Interviewer: The target is a bacterial TfoX/Sxy family protein.

Target sequence: MTEDEVLIERIRPLLEGRAGFSEKKMFGGVCFLINGNMCLGTWKGSLIVRLGKDKHEETLARPHTQPANITGRVMKGWALVEPAGLESERDLKTWVGEAATFAESLPPK

Starting binder sequence: DPEEKFTDDQEDKIIQVMFAVYHASRNGGIRITDSLLDYYMKYFDVEDPKVIRYLRRLVRRLIKAQQ

This is the structural model for those sequences.
């Protein structure tokens, strides 16, 4: 299994029981959604999460966390969590739970 | 405009499309083109002209960087 596939299978049980859960597949990846809003995804073993603009600075102060910079620009409200920040199931559960809570706060699509 | 603001819904669309474009390139061996962007904008139901303009600008920078 690829590192992304391993991480995806760790995430799915943490999200699939939530109301509004869905997945959107793409070449070499997946987006996990809550009520049609993107919650998180994987990138070469790293986690891309949305915790929102209000928490942006707080999120980036956490260990093993970088700005999400897919296009060469900072996407405020999004973060990339490096594999070192995801080693424990507790750390993964915390990130996934926070991202799901934020996605649940958005208007459903 | 690097300081242009987007709603959460607009940002959701932007990140999903760019995520798909990057994965297609890095994992699928697919060259980044305007057609690839058009495909994913349709796939993710991107209709907002502001979002389309922004995505087009970003993807064209990536196309240039492939040279």
């Amino acid at each position: 299994m690829t590192e992304d596939e391993v991480l995806i299978e760790r995430i799915r049980p943490l999200l699939e029981g939530r109301a509004g859960f869905s997945e959107k597949k793409m070449f070499g990846g997946v987006c996990f959604l809550i009520n049609g809003n993107m919650c998180l995804g994987t990138w070469k073993g790293s986690l891309i999460v949305r915790l929102g603009k209000d928490k942006h600075e707080e999120t980036l102060a956490r260990p093993h966390t970088q700005p999400a910079n897919i296009t060469g620009r900072v996407m405020k409200g999004w973060a990339l969590v490096e594999p070192a920040g995801l080693e424990s199931e507790r750390d993964l559960k915390t990130w996934v739970g926070e991202a799901a809570t934020f996605a649940e706060s958005l208007p459903p699509k | 405009d690097p300081e242009e603001k987007f709603t959460d819904d607009q940002e959701d669309k932007i990140i999903q499309v760019m995520f798909a474009v990057y994965h297609a390139s890095r994992n699928g061996g697919i060259r980044i083109t305007d057609s690839l962007l058009d495909y994913y904008m349709k796939y993710f139901d991107v209709e907002d002209p502001k979002v389309i303009r922004y995505l087009r600008r970003l993807v064209r920078r990536l196309i240039k960087a492939q040279q």

Designer: Every structure and binding outcome we discuss is a computed prediction, not a measurement.

Interviewer: Which direction does affinity move with the binder edits Y22L+L58Q?

Designer: Upward, the prediction says, so this design becomes the baseline. On helix 1, L22 keeps the tyrosine's contact with target W43 and adds I70. On helix 3, L58 rested against target T71, whereas Q58 only grazes T71 and G72. Leucine may fit the hydrophobic patch better than tyrosine, but neither edit can be credited alone.

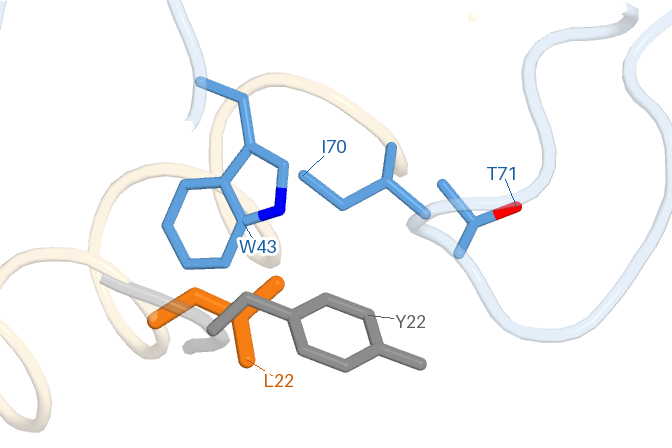
Y22L beside target W43, I70 and T71, with the old side chain gray, the new one orange and target residues blue. These views use one predicted model apiece and draw its polar contacts as dashes; some don't hold up in repeat predictions, and the text doesn't count them.

Interviewer: I need a binder at least as good as the baseline. Does A24L clear that bar?

Designer: Yes, it is predicted to match it. Either side chain at this helix 1 position touches target F27, while binder I30 loses its contact with that ring. The added bulk brings no apparent gain, and the baseline stays.

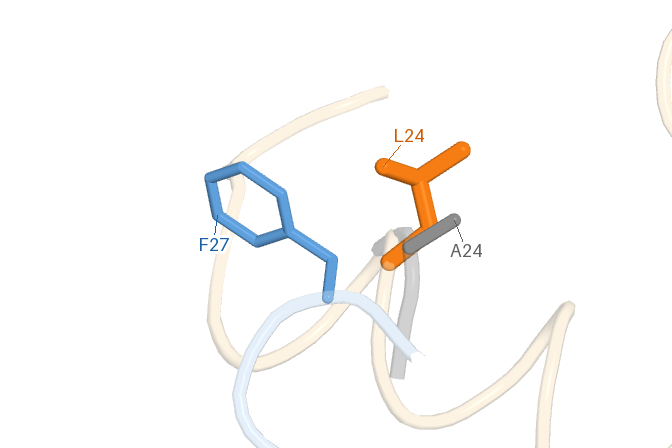
A24L beside target F27.

Interviewer: Does D12W give better affinity than the baseline has?

Designer: No, poorer predicted affinity, so D12 stays. From helix 1, the aspartate forms salt bridges with target R50 and K109 and a hydrogen bond to the M38 backbone. Tryptophan lies against target L33, N37 and M38 but makes none of those polar links, which probably costs more than the new contacts return.

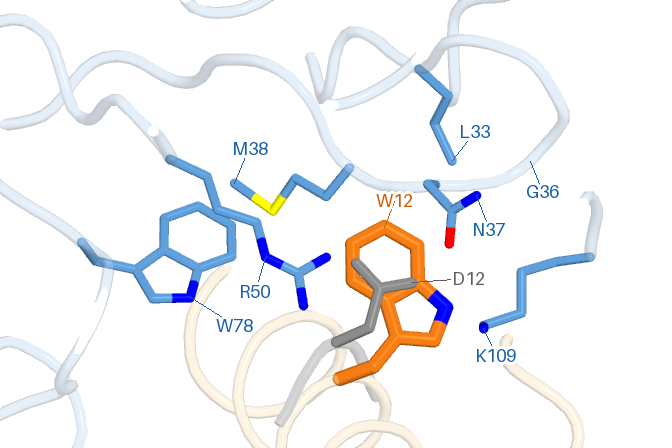
D12W among target L33, N37, M38, R50 and K109.

Interviewer: Would I30M be a step backward?

Designer: No, the prediction is more like standing still, and the baseline is unchanged. In the loop after helix 1, methionine meets target F27 as isoleucine does. Either hydrophobic side chain seems adequate beside that ring.

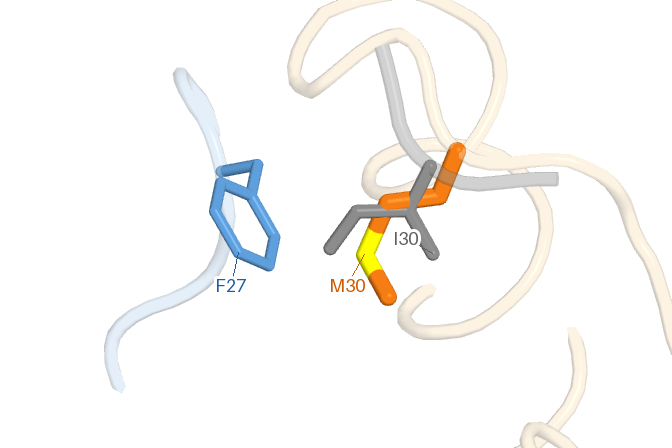
I30M next to target F27.

Interviewer: What is your best estimate: does I15S+F19V strengthen, weaken or preserve binding?

Designer: Weakens it greatly, by this estimate, and neither edit is kept. On helix 1, I15 contacts target M38, I70, T71 and W78, while F19 reaches M26, C31, M38, G41, I48 and I70. With the smaller residues the binder shifts: both meet target M75 and W78, and V19 also touches M38. Lost hydrophobic bulk is the likely cause, though each edit's share is unclear.

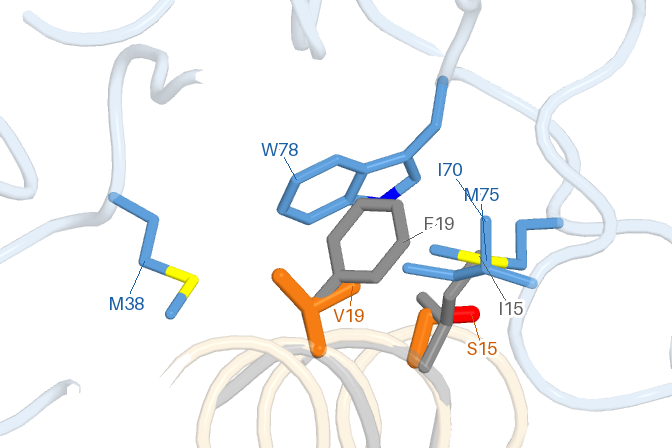
I15S+F19V near target M38, I70, M75 and W78, with the old binder laid onto the new pose.

Interviewer: Relative to the baseline, would I30L be expected to raise or lower binding?

Designer: Neither; predicted binding is about the same, so I30 remains. Leucine keeps the loop's contact with target F27, which appears to accept several hydrophobic shapes.

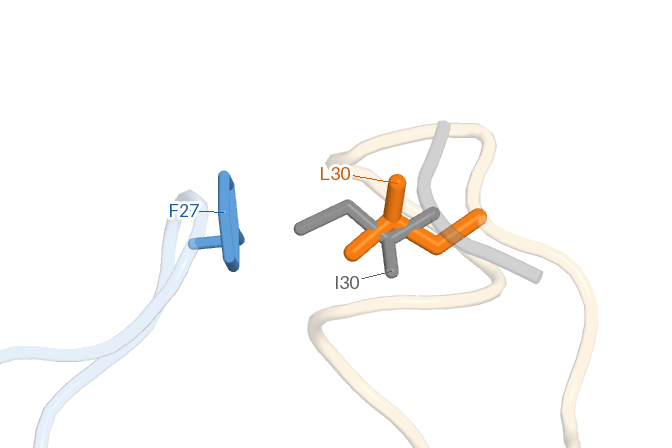
I30L next to target F27.

Interviewer: Which way does affinity move with D12Q?

Designer: Upward, as modelled, making this the new baseline. Glutamine gives up the salt bridges to target R50 and K109. It still hydrogen bonds to R50, keeps the bond to the M38 backbone and adds one to the G36 backbone. An amide can donate as well as accept hydrogen bonds, which may suit this stretch of target backbone better than a carboxylate.

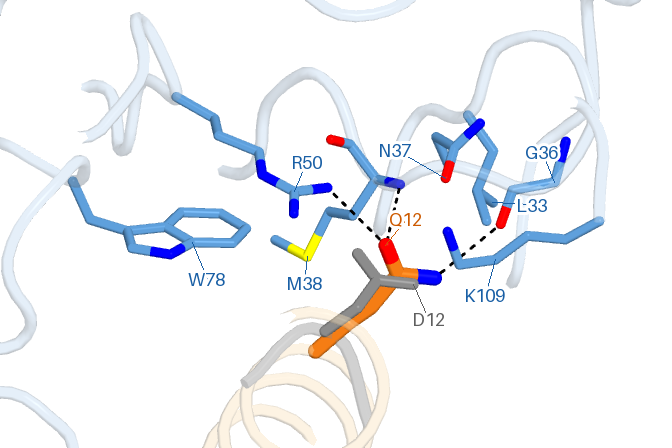
D12Q among target G36, N37, M38, R50 and K109.

Interviewer: Is the R26H design at least as good as that baseline?

Designer: Yes, a predicted match, though it doesn't replace it. Late in helix 1, histidine keeps arginine's contacts with target W43 and K44 but loses the salt bridge to E3. That bridge seems to contribute little.

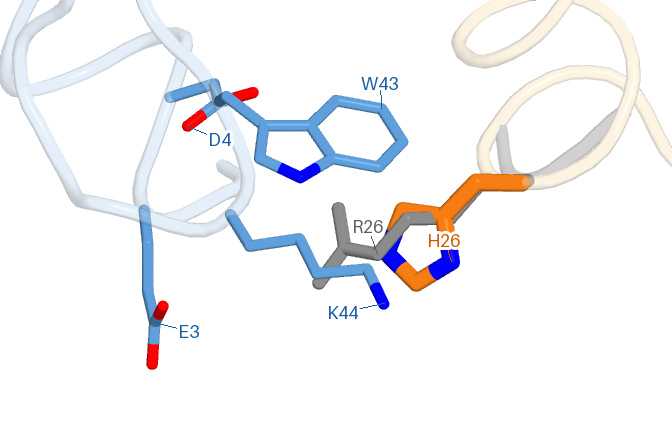
R26H near target E3, D4, W43 and K44.

Interviewer: Does F19M give this binder better affinity?

Designer: Yes, better computed affinity, and it joins the baseline. Methionine retains the ring's contacts with target M26, G41, I48 and I70, trading C31 and T42 for M38. Binder Q16 now touches target C31. A flexible but still sizeable hydrophobic chain may settle into this surface more easily than a rigid ring.

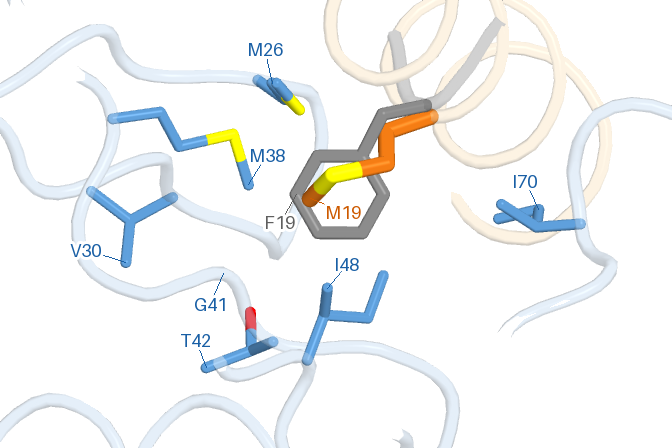
F19M among target M26, M38, G41, I48 and I70.

Interviewer: Would Q12F+Q58N be a step backward?

Designer: Yes, predicted binding worsens sharply, and the pair is dropped. Phenylalanine touches target L33, G36, N37, M38 and K109 but forfeits glutamine's hydrogen bonds. N58, like Q58, only skims target T71 and G72. I suspect position 12, given the tryptophan result, although this design doesn't isolate it.

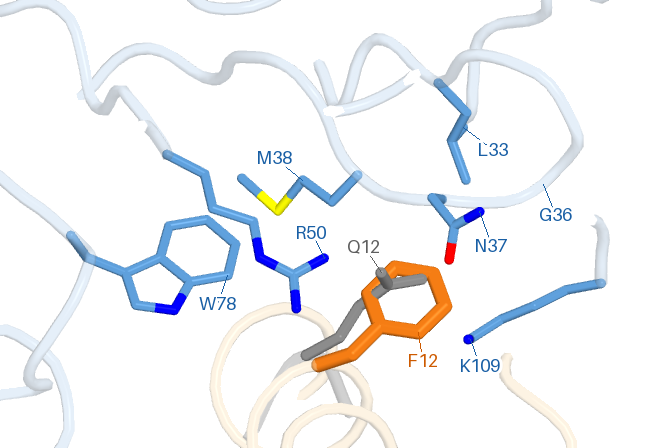
Q12F among target L33, G36, N37, M38 and K109.

Interviewer: Would you estimate that R26K+F44S strengthens, weakens or preserves binding?

Designer: Weakens it, by the prediction, so the baseline holds. Lysine loses the salt bridge that R26 makes to target D4 in this baseline, while staying near the target's positive K44. On helix 2, F44 leans on target K24 and M26, whereas serine hardly reaches K24. Binder Y43 also loses its hydrogen bond to the target K25 backbone. Since R26H is tolerated, the missing ring may matter more, but either edit could contribute.

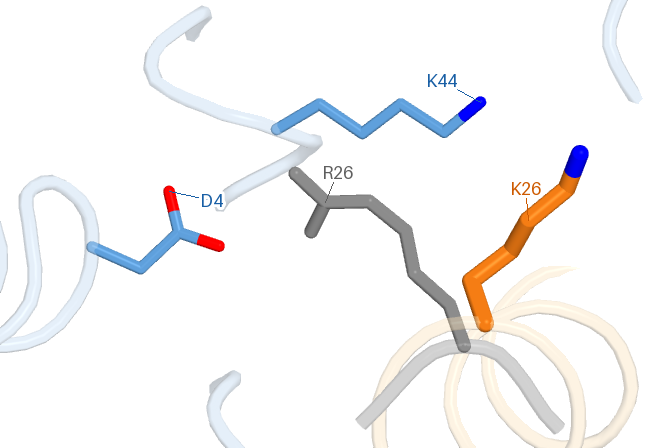
R26K near target D4 and K44.

Interviewer: Should G28A raise or lower binding relative to the baseline?

Designer: Neither; it is expected to leave binding unchanged, and it isn't kept. At the end of binder helix 1, alanine turns glycine's faint contact with target F27 into a fuller one, apparently too small an addition to matter.

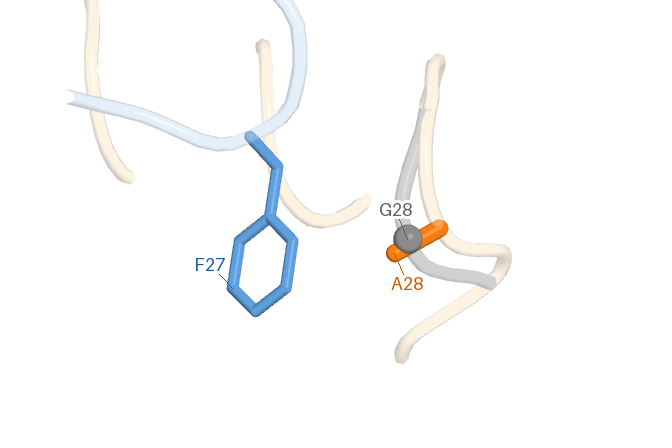
Binder edit G28A beside target F27.

Interviewer: Where does affinity go with H23S?

Designer: Nowhere; predicted affinity stays put, as does the baseline. H23, on helix 1, contacts target M26, G29 and W43 and hydrogen bonds to the T42 backbone. Serine merely brushes target M26, F27 and W43. The contacts don't explain why losing so much costs so little.

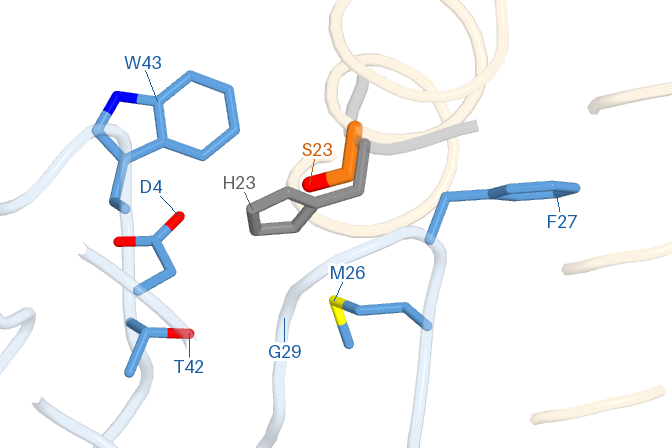
H23S among target M26, F27, G29, T42 and W43.

Interviewer: Does Y43E clear the bar set by the baseline?

Designer: Yes, it ties in the prediction, and Y43 is retained. This helix 2 tyrosine lies against target K24 and hydrogen bonds to the K25 backbone. Glutamate keeps the K24 contact and exchanges that bond for a salt bridge to K24, plausibly an even trade.

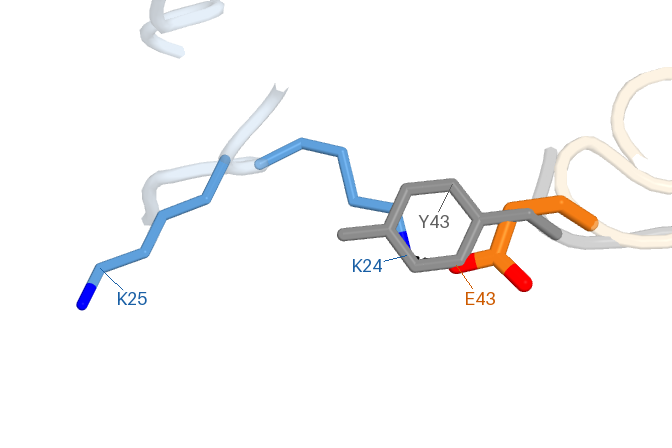
Y43E beside target K24 and K25.

Interviewer: Does H23T improve on the baseline's affinity?

Designer: No, computed affinity is about equal, so H23 stays. Threonine loses the bond to the target T42 backbone and makes only glancing contact with M26, F27, G29 and W43. As with serine, histidine's interactions look dispensable.

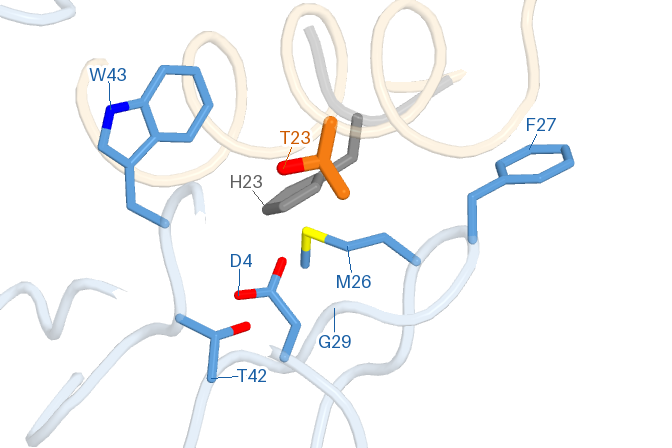
H23T among target M26, F27, G29, T42 and W43.

Interviewer: Would I15M set this binder back?

Designer: No, it is a predicted step forward and becomes the baseline. Methionine keeps isoleucine's contacts with target M38, T71, M75 and W78 and adds I48 and I70. Its longer, unbranched chain probably fills more of the hydrophobic surface it shares with binder M19.

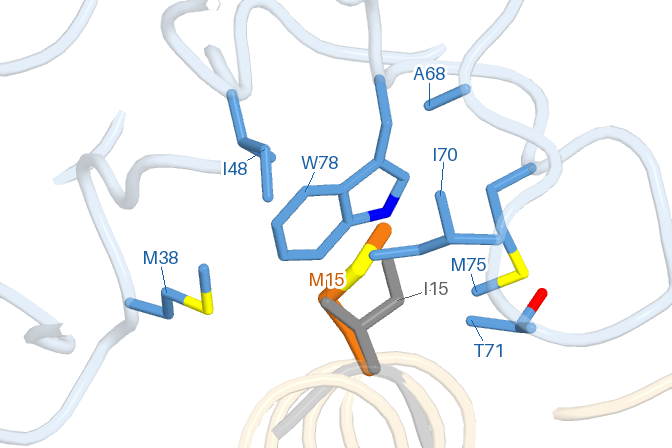
I15M among target M38, I48, I70, T71, M75 and W78.

Interviewer: What is your estimate for N27D: stronger, weaker or preserved binding?

Designer: Preserved, by this estimate, with no change of baseline. Near the end of helix 1, asparagine touches target F27 and G28 and hydrogen bonds to the F27 backbone. Aspartate keeps only the contact with target G28, suggesting that the bond isn't essential.

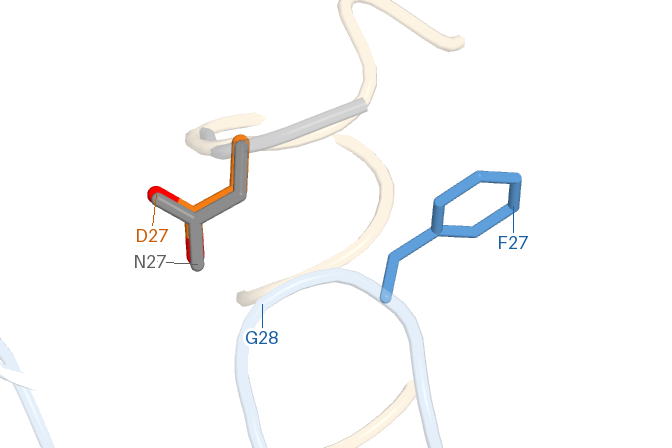
N27D beside target F27 and G28.

Interviewer: Would H23F be expected to raise or lower binding?

Designer: Lower it, most likely, so the edit is left out. Phenylalanine contacts target M26, F27, G29, T42 and W43 without histidine's hydrogen bond. Serine and threonine lose that bond with no predicted penalty, so crowding is the likelier cause. Consistent with that, binder L22, R26 and N27 lose contact with target I70, W43 and G28, respectively.

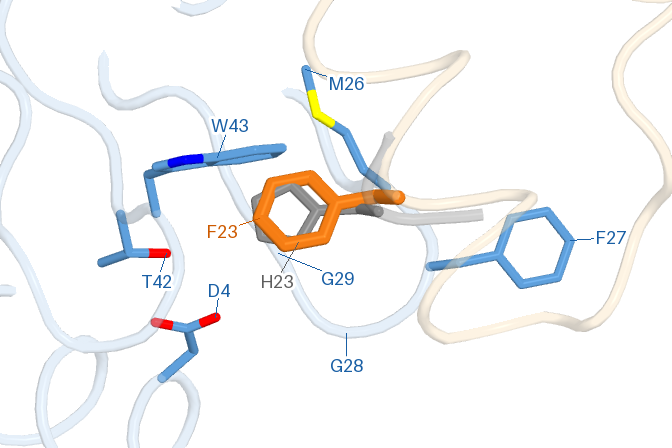
H23F among target M26, F27, G29, T42 and W43.

Interviewer: In which direction does Q58S move affinity?

Designer: Neither way, as modelled, and Q58 remains. Glutamine grazes target T71 and G72, and serine only T71. With so little contact, the choice between these polar side chains seems unimportant.

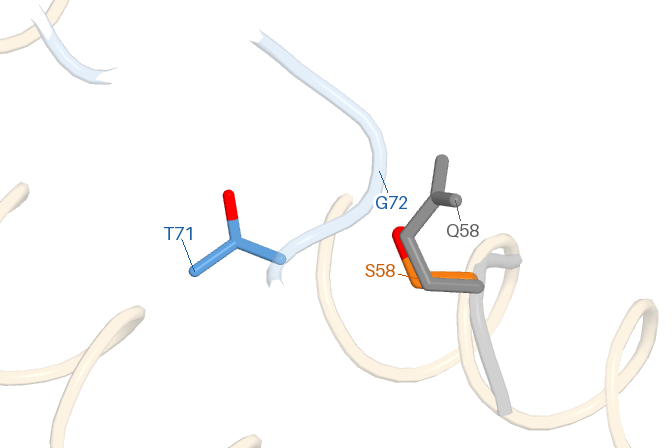
Q58S near target T71 and G72.

Interviewer: Which design ranks best overall?

Designer: The one carrying D12Q+I15M+F19M+Y22L+L58Q. Its predicted binding is far better than the starting design's, and its interface is modelled with confidence.

Its sequence: DPEEKFTDDQEQKIMQVMMAVLHASRNGGIRITDSLLDYYMKYFDVEDPKVIRYLRRQVRRLIKAQQ

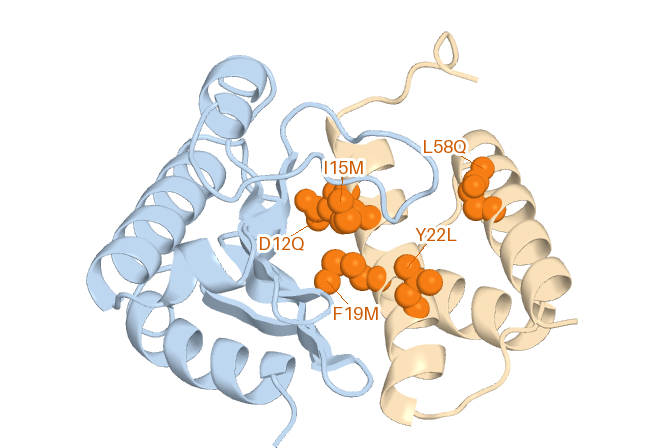
The whole final complex, with the target pale blue, the binder pale orange and side chains that differ from the start as orange spheres.

Interviewer: What does this target want from a binder?

Designer: The predictions favor an interface carried by helix 1, with long, flexible hydrophobic side chains at binder positions 15 and 19. Methionine does best among those tried at both, facing the target surface around M38 and I48. At position 12 they favor glutamine, which bonds to target R50 and the G36 and M38 backbone. Leucine at 22, against target W43 and I70, belongs to the best design, though its benefit is never separated from that of L58Q.

Elsewhere there is latitude. Binder position 30 accepts isoleucine, leucine or methionine, position 23 accepts histidine or a small polar residue, and the single edits at 24, 26, 27, 28, 43 and 58 change little. The predictions argue against aromatic residues at 12, phenylalanine at 23, shrinking 15 and 19 together, and pairing lysine at 26 with serine at 44.